Scientist: A lysine ringed by acidic and hydrophobic side chains marks this site on the DUF2384 domain-containing protein of Spirosoma aureum.

The target sequence is MPAPDDDHIKRDQLPLSMAEDLADVLDLTDKEMATILTISIRTYHRLKQKGLLNPVASERLLMLKDLAEYGLEVFEDQSNFNEWLRFPLQELSNNSPLNLLDTATGIARIKTILGRIDYGVFS

The starting nanobody, numbered sequentially along its chain, is QVQLQESGGGLVQAGGSLRLSCAASGSTDDIKMTTWYRQAPGKQREWVATMNSSGGTGYASSVEGRFTLSRDNAKNTVYLQMNSLKPEDTAVYYCNLLDWQGFYWGQGTQVTVSS

Modelled complex:
């Protein structure tokens, strides 16, 4: 099979400051955000001076933003959502949702769980 | 507490320009990001562009170079200047705002680009 066309597709690069904005809302430490973005804490700190995230980290930030939009919509309260993100869930083998956000598969799984909560909390 | 009003949509010929506005009112002191999404008929909503409070911007590759975000802090308004419009840009454009408490959505404004 030929290689995918990734080399011909431009990918977005987002400023690190947007990660900081989202981290403030989700009460994430720099280390937690760096882990979610799959970059080292040293790289995270270096980029704070108007740096741009690489395309992979930028895509991850958009995925996290999408998750946060949904979670905050479902919980309708930032504090409740942030508490839930840190609460161990039996279906996650007593890991918190926050612990799974460092992979795309983990983010997708948390969105699915949010969907079940949303479905059960019809207004 | 925050209310969003999109405006500036309409019908335009391909190659033309429109400027969308997202005006925020209410408790707006802690706005962190303003994002434009769009949704064409039969398609999933897609991210278009984001601007944060420090003036950083990001654009989807499909619009980069043609769309430009700007902000008027006195009016709590973010603008999306859309140039070189294509029929593929036809969609309802939604403004999304992040403050420290959560996300808010506008009602959407229709953009129609005819060939």
């Amino acid at each position: 099979m030929p290689a995918p066309d990734d080399d011909h597709i431009k990918r977005d690069q987002l400023p690190l400051s947007m990660a900081e904005d989202l981290a403030d809302v989700l009460d994430l430490t720099d280390k937690e955000m760096a882990t979610i973005l799959t970059i080292s804490i040293r790289t995270y700190h270096r980029l704070k001076q108007k740096g741009l995230l690489n395309p992979v980290a930028s895509e991850r930030l958009l995925m996290l933003k999408d998750l946060a939009e949904y979670g905050l919509e479902v919980f309708e309260d930032q504090s409740n959502f942030n508490e839930w993100l840190r609460f161990p869930l039996q279906e996650l083998s007593n890991n918190s949702p926050l612990n799974l956000l460092d992979t795309a598969t983990g983010i997708a799984r948390i969105k699915t769980i949010l969907g079940r909560i949303d479905y059960g909390v019809f207004s | 507490q925050v209310q969003l009003q999109e405006s500036g949509g309409g019908l335009v010929q391909a190659g033309g320009s429109l400027r969308l506005s997202c005006a925020a009112s209410g408790s707006t002191d802690d706005i962190k990001m303003t994002t434009w999404y769009r949704q064409a008929p039969g398609k999933q909503r897609e991210w278009v562009a984001t601007m944060n409070s420090s003036g950083g911007t990001g654009y989807a590759s499909s619009v980069e170079g043609r769309f430009t975000l700007s902000r008027d802090n006195a009016k709590n308004t973010v603008y999306l200047q859309m140039n070189s419009l294509k029929p593929e840009d036809t969609a309802v454009y939604y403004c999304n705002l992040l403050d420290w408490q959560g996300f808010y959505w506008g009602q959407g404004t229709q953009v129609t680009v005819s060939s």

Colleague: That lysine is target K65, which hydrogen-bonds to binder T35 and Y37. All structures and outcomes here are computed rather than measured. Each mutant is built on, and compared with, the best design so far, the reference.

Scientist: Does T35W+G56M+W100Y raise, lower or preserve binding?

Colleague: Lowers it, by prediction. M56 rests on target P15, but W35 loses threonine's hydrogen bond to target K65, and binder Y37 lets go of target E69. Those losses may outweigh the new packing.

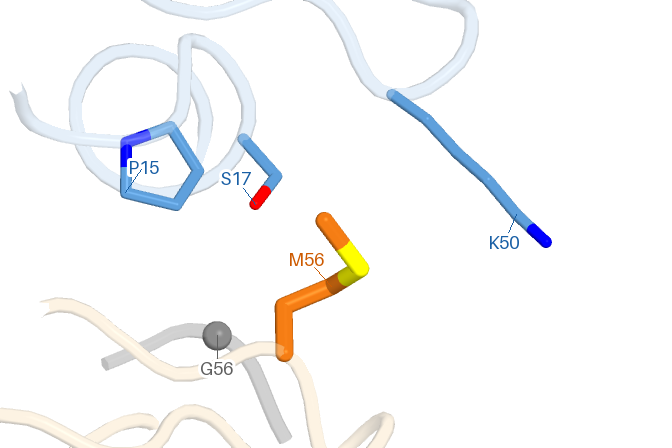
G56M near target P15, S17 and K50, with the old side chain gray, the new one orange and target residues blue. Each close-up shows one of several predicted models, with close polar atoms joined by dashes; the text counts only contacts that most of the models share.

Scientist: Does G56D+W100Y make a better binder?

Colleague: Yes, in the model, and it becomes the reference. In CDR2, D56 lies against target P15 and hydrogen-bonds to S17. Position 100 still only grazes the target, so aspartate is the likelier contributor, though neither replacement is isolated.

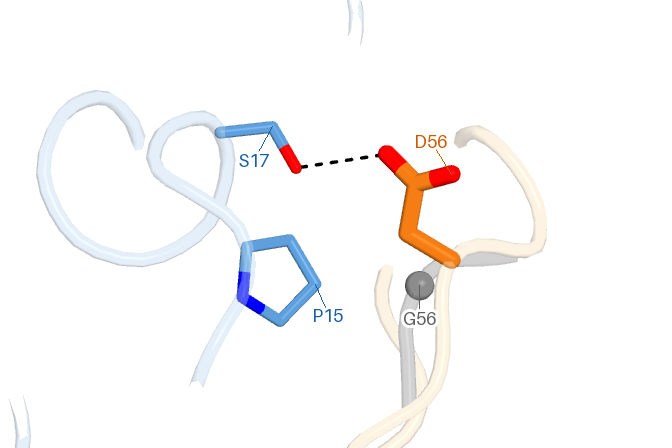
G56D beside target P15 and S17.

Scientist: K32E+T57F: good idea or bad?

Colleague: Bad; predicted binding drops sharply. In CDR1, K32 forms a salt bridge with target D24. Glutamate removes it and puts negative charge near target D21, probably causing repulsion. Position 57 stays peripheral.

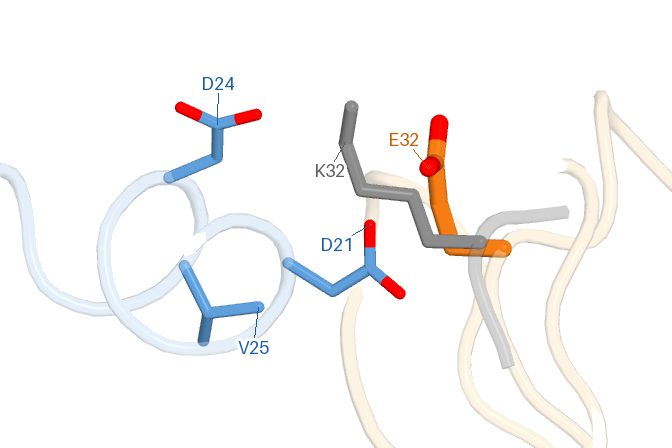
K32E with target D21, D24 and V25.

Scientist: How would binding shift with G58L+Y59G?

Colleague: It would likely weaken greatly. These CDR2 positions originally skim target L14, M18 and D12. The mutant cannot be placed reliably, so its contacts offer no explanation.

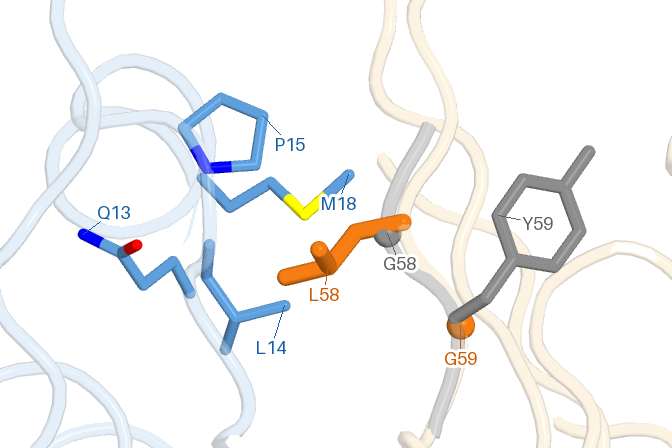
G58L+Y59G laid onto the reference pose, near target L14, P15 and M18.

Scientist: Is binding raised, lowered or preserved by N52R+N96V+D99N?

Colleague: Lowered a lot, by prediction, with no dependable pose. In the reference, N52 hydrogen-bonds to target S17 and D21, and N96 to target K65, while D99 contributes little contact. Long arginine and nonpolar valine may be unable to reproduce those bonds.

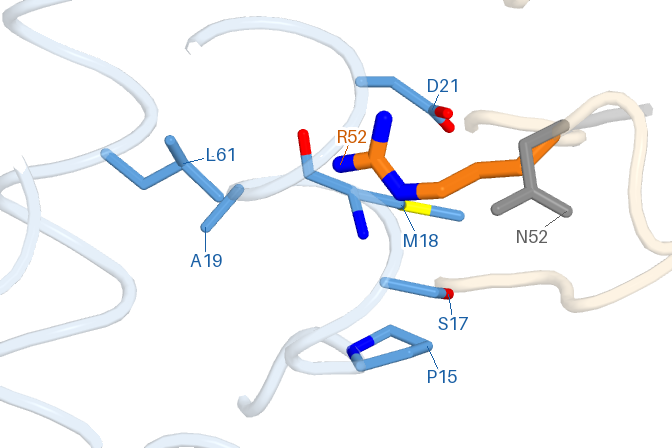
N52R superimposed on the reference pose, near target S17, M18 and D21.

Scientist: Does T35Q+Q101Y improve the binder?

Colleague: No, it is predicted to be much worse. Q35 touches target K65 without the hydrogen bond, and binder Y37 again loses its bond to target E69. Y101 stays marginal. Glutamine is polar, but perhaps too long here.

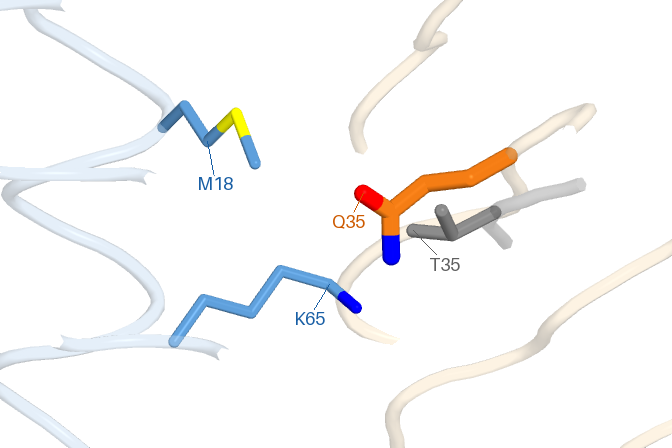
T35Q beside target M18 and K65.

Scientist: Is M33Y+N52Q+F103Y a good move or a bad one?

Colleague: Bad; expected binding falls steeply, and the pose is uncertain. In the reference, M33 nestles against target M18, D21 and K65, N52 bonds to target S17 and D21, and F103 covers the target helix from K65 to L72. Enlarging all three may crowd the interface.

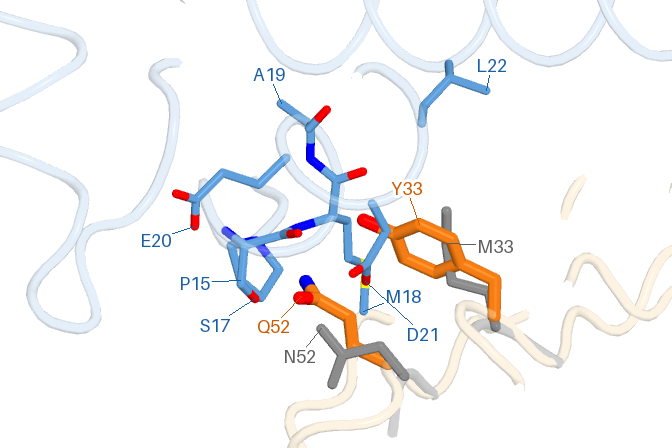
M33Y+N52Q laid onto the reference pose, near target S17, M18 and D21.

Scientist: What would K32Y+D99F+Y100N do to binding?

Colleague: Probably weaken it severely. Y32 leans on target D21 but cannot replace the salt bridge to D24, and binder N52 loses its bond to target D21. Neither F99 nor N100 finds a lasting contact.

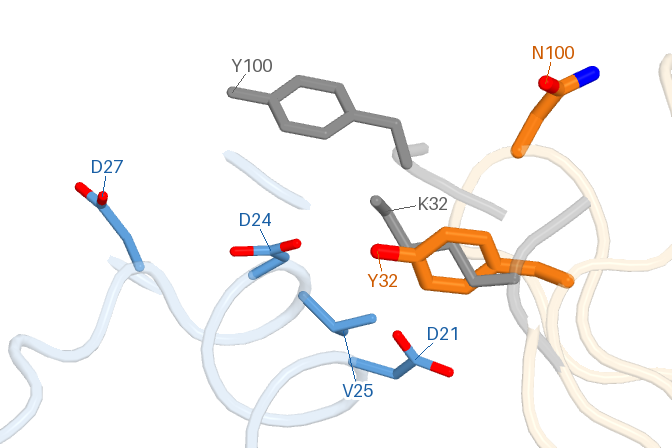
K32Y+Y100N with target D21, D24 and V25.

Scientist: Does T57S+G58M raise binding, lower it or leave it alone?

Colleague: Lowers it greatly in the model, leaving no trustworthy pose. Binder T57 and G58 both lie close to target M18. Like leucine earlier, methionine may need more room than position 58 offers.

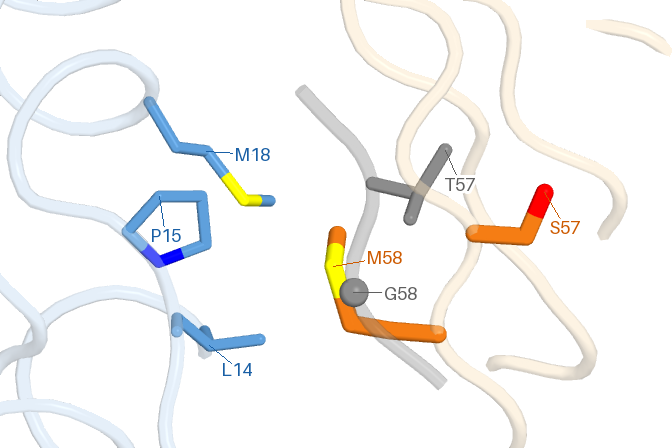
T57S+G58M with target L14, P15 and M18.

Scientist: Does Q101H+G102H+F103N make a better binder?

Colleague: Yes, by prediction, and this is the new reference. H101 pairs backbone to backbone with target Q78, while H102 and N103 hydrogen-bond to the backbones of target E76 and E69, respectively. Binder W105 gains a bond to target E73, though N96 loses its own to target K65. Together, the polar contacts apparently repay the loss of phenylalanine's broad packing in CDR3.

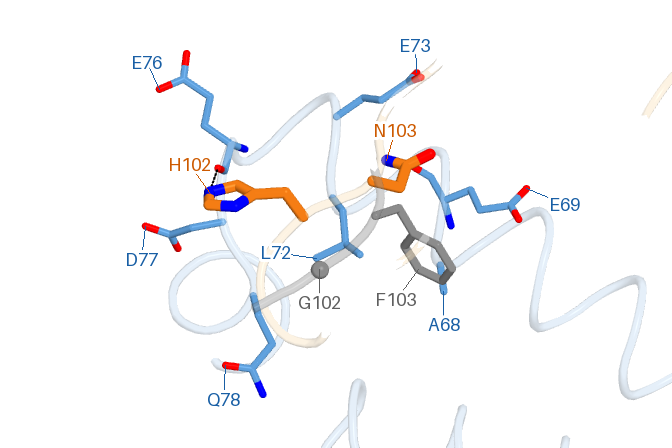
G102H+F103N with target E69, L72, E76 and D77.

Scientist: L98R+Y100F: good idea or bad?

Colleague: Bad; modelled binding plunges, and the nanobody docks differently. Position 98 leaves hydrophobic target V25 for salt bridges with D66 and E69, but comes near the like charge of K65. F100 moves over to target L14 and L62. The new bridges seemingly cannot make up for the original fit.

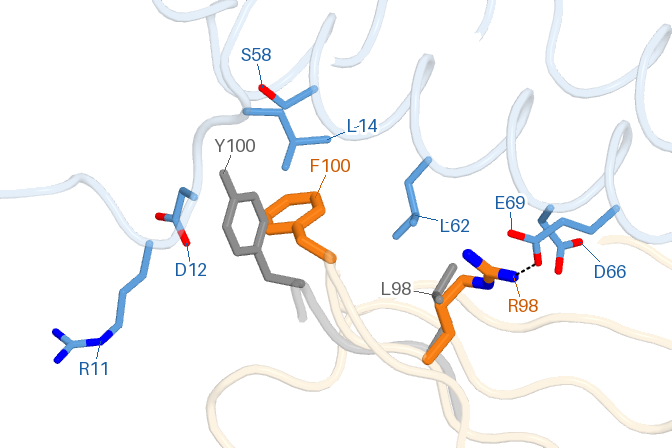
L98R+Y100F, with the old binder laid onto the new pose, near target L14, L62, D66 and E69.

Scientist: How would binding respond to T35F+D56I+G58D?

Colleague: It would likely weaken drastically, and no convincing pose emerges. The F35 and I56 side chains cannot keep the hydrogen bonds to target K65 and S17, and D58 would bring charge toward hydrophobic target L14 and M18. Any of these could matter.

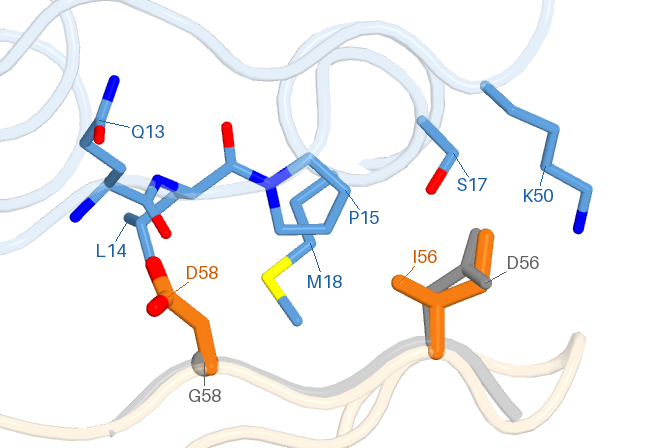
D56I+G58D overlaid on the reference pose, near target L14, S17 and M18.

Scientist: Does T35Q+N52Y raise, lower or preserve binding?

Colleague: Lowers it sharply, in a different predicted pose. Y52 trades asparagine's bonds to target S17 and D21 for one to E69, and Q35 is carried away from target K65. The ring may not fit the original arrangement.

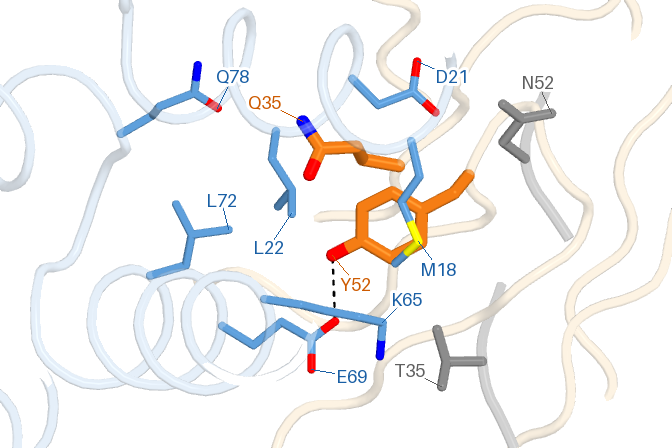
T35Q+N52Y with target M18, D21, K65 and E69.

Scientist: Is the binder better with T35V+N52G+Y100N?

Colleague: No, it is expected to be far worse. Valine matches threonine's shape but lacks the hydroxyl that bonds to target K65. G52 gives up both of asparagine's bonds, and N100 loses tyrosine's packing on target D24, V25 and Q78. Binder S53 picks up target D21, apparently without compensating.

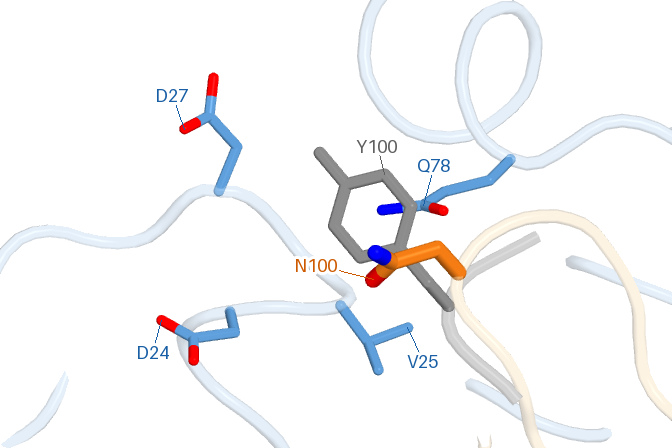
Y100N near target D24, V25 and Q78.

Scientist: G58A+Y100L: good or bad for binding?

Colleague: Good; predicted affinity rises, making this the reference. Alanine's methyl settles on target L14 and M18, suggesting room for a small hydrophobic group. L100 keeps contact with target D24 and Q78, and binder H101 adds a hydrogen bond to that glutamine. Either replacement may contribute.

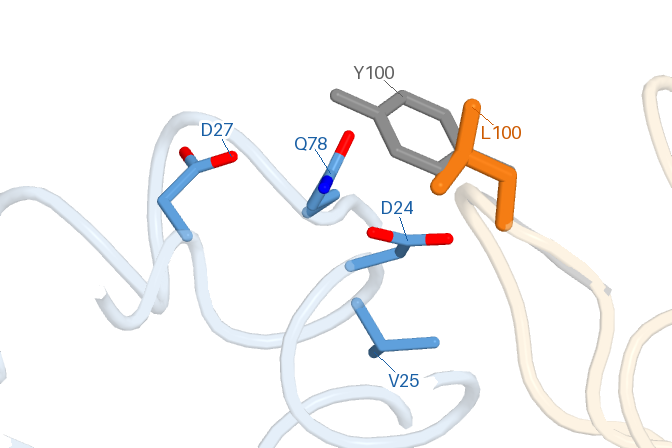
Y100L near target D24, V25 and Q78.

Scientist: How would binding shift with D56H+A58K+H102N?

Colleague: It would probably fall a long way, and the pose is unresolved. In this reference D56 also forms a salt bridge with target K50, which histidine would forfeit, while K58 would put a long, charged chain beside target L14 and M18. H102 by now has little contact to lose.

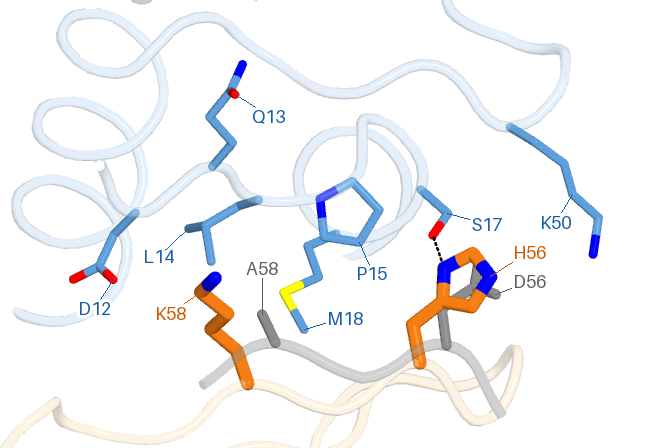
D56H+A58K with target L14, S17, M18 and K50.

Scientist: Is binding raised, lowered or preserved by T57V+N96R?

Colleague: Lowered, by prediction. R96 turns simple packing on target E69 into a salt bridge, and V57 still only brushes target P15 and M18. The contacts don't explain the decline.

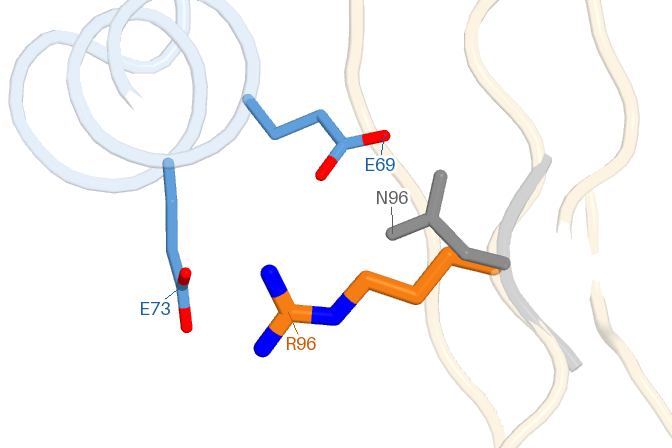
N96R beside target E69 and E73.

Scientist: Does N52Q+N103K make a better binder?

Colleague: No, a much worse one in the model. K103 forms a salt bridge with target E73, and Q52 still bonds to target S17 and D21. However, binder D56 loses its bond to target S17, and A58 slips off target L14 and M18. The longer side chains may push CDR2 out of register.

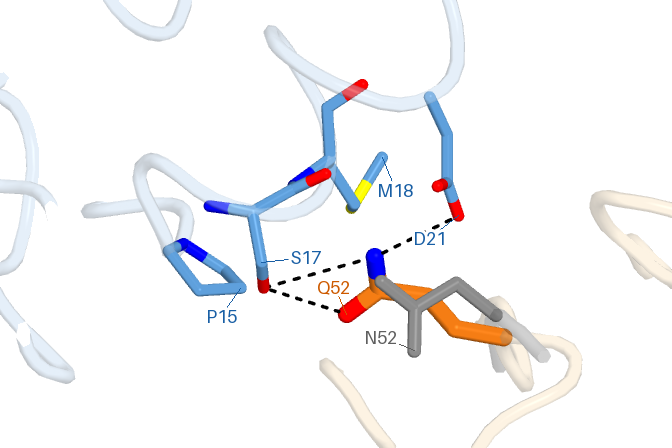
N52Q with target S17, M18 and D21.

Scientist: M33D+A58P: good idea or bad?

Colleague: Bad; computed binding drops heavily and the pose shifts. D33 exchanges methionine's packing on target M18, L22 and K65 for likely repulsion from D21. P58 holds no stable contact, and binder Y37 loses its bond to target K65.

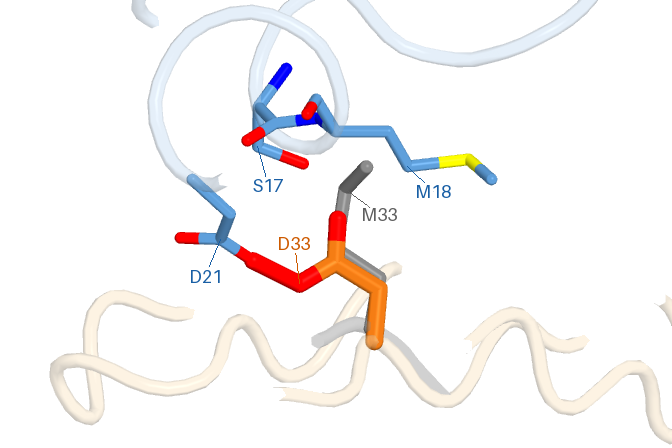
M33D, with the old binder laid onto the new pose, near target S17, M18 and D21.

Scientist: Which design comes out best overall?

Colleague: The one carrying G56D+G58A+W100L+Q101H+G102H+F103N, predicted to bind far better than the start, with a confidently modelled interface.

Its sequence is QVQLQESGGGLVQAGGSLRLSCAASGSTDDIKMTTWYRQAPGKQREWVATMNSSGDTAYASSVEGRFTLSRDNAKNTVYLQMNSLKPEDTAVYYCNLLDLHHNYWGQGTQVTVSS

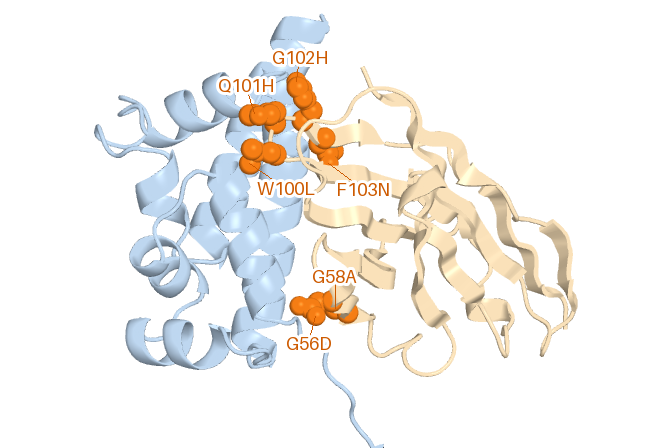
The final complex, with the target pale blue, the binder pale orange and side chains that differ from the start as orange spheres.

Scientist: What does this target want from a binder?

Colleague: The predictions favor hydrophobic cover for target L14, M18, L22 and V25, supplied by binder M33, W47, L98 and a small alanine at 58. They also favor closely fitted hydrogen bonds: binder T35 and Y37 to target K65, binder Y37 to target E69, and binder N52 to target S17 and D21.

Around these, they favor positive K32 facing target D24, negative D56 facing target S17 and K50, and a CDR3 with L100 followed by polar residues reaching target E73 and Q78. They disfavor acids at binder 32 or 33, bulk, charge or proline at 58, and replacing T35 or N52, although each lesson comes from combined replacements. An extra salt bridge is no guarantee of better predicted binding, especially when existing contacts give way.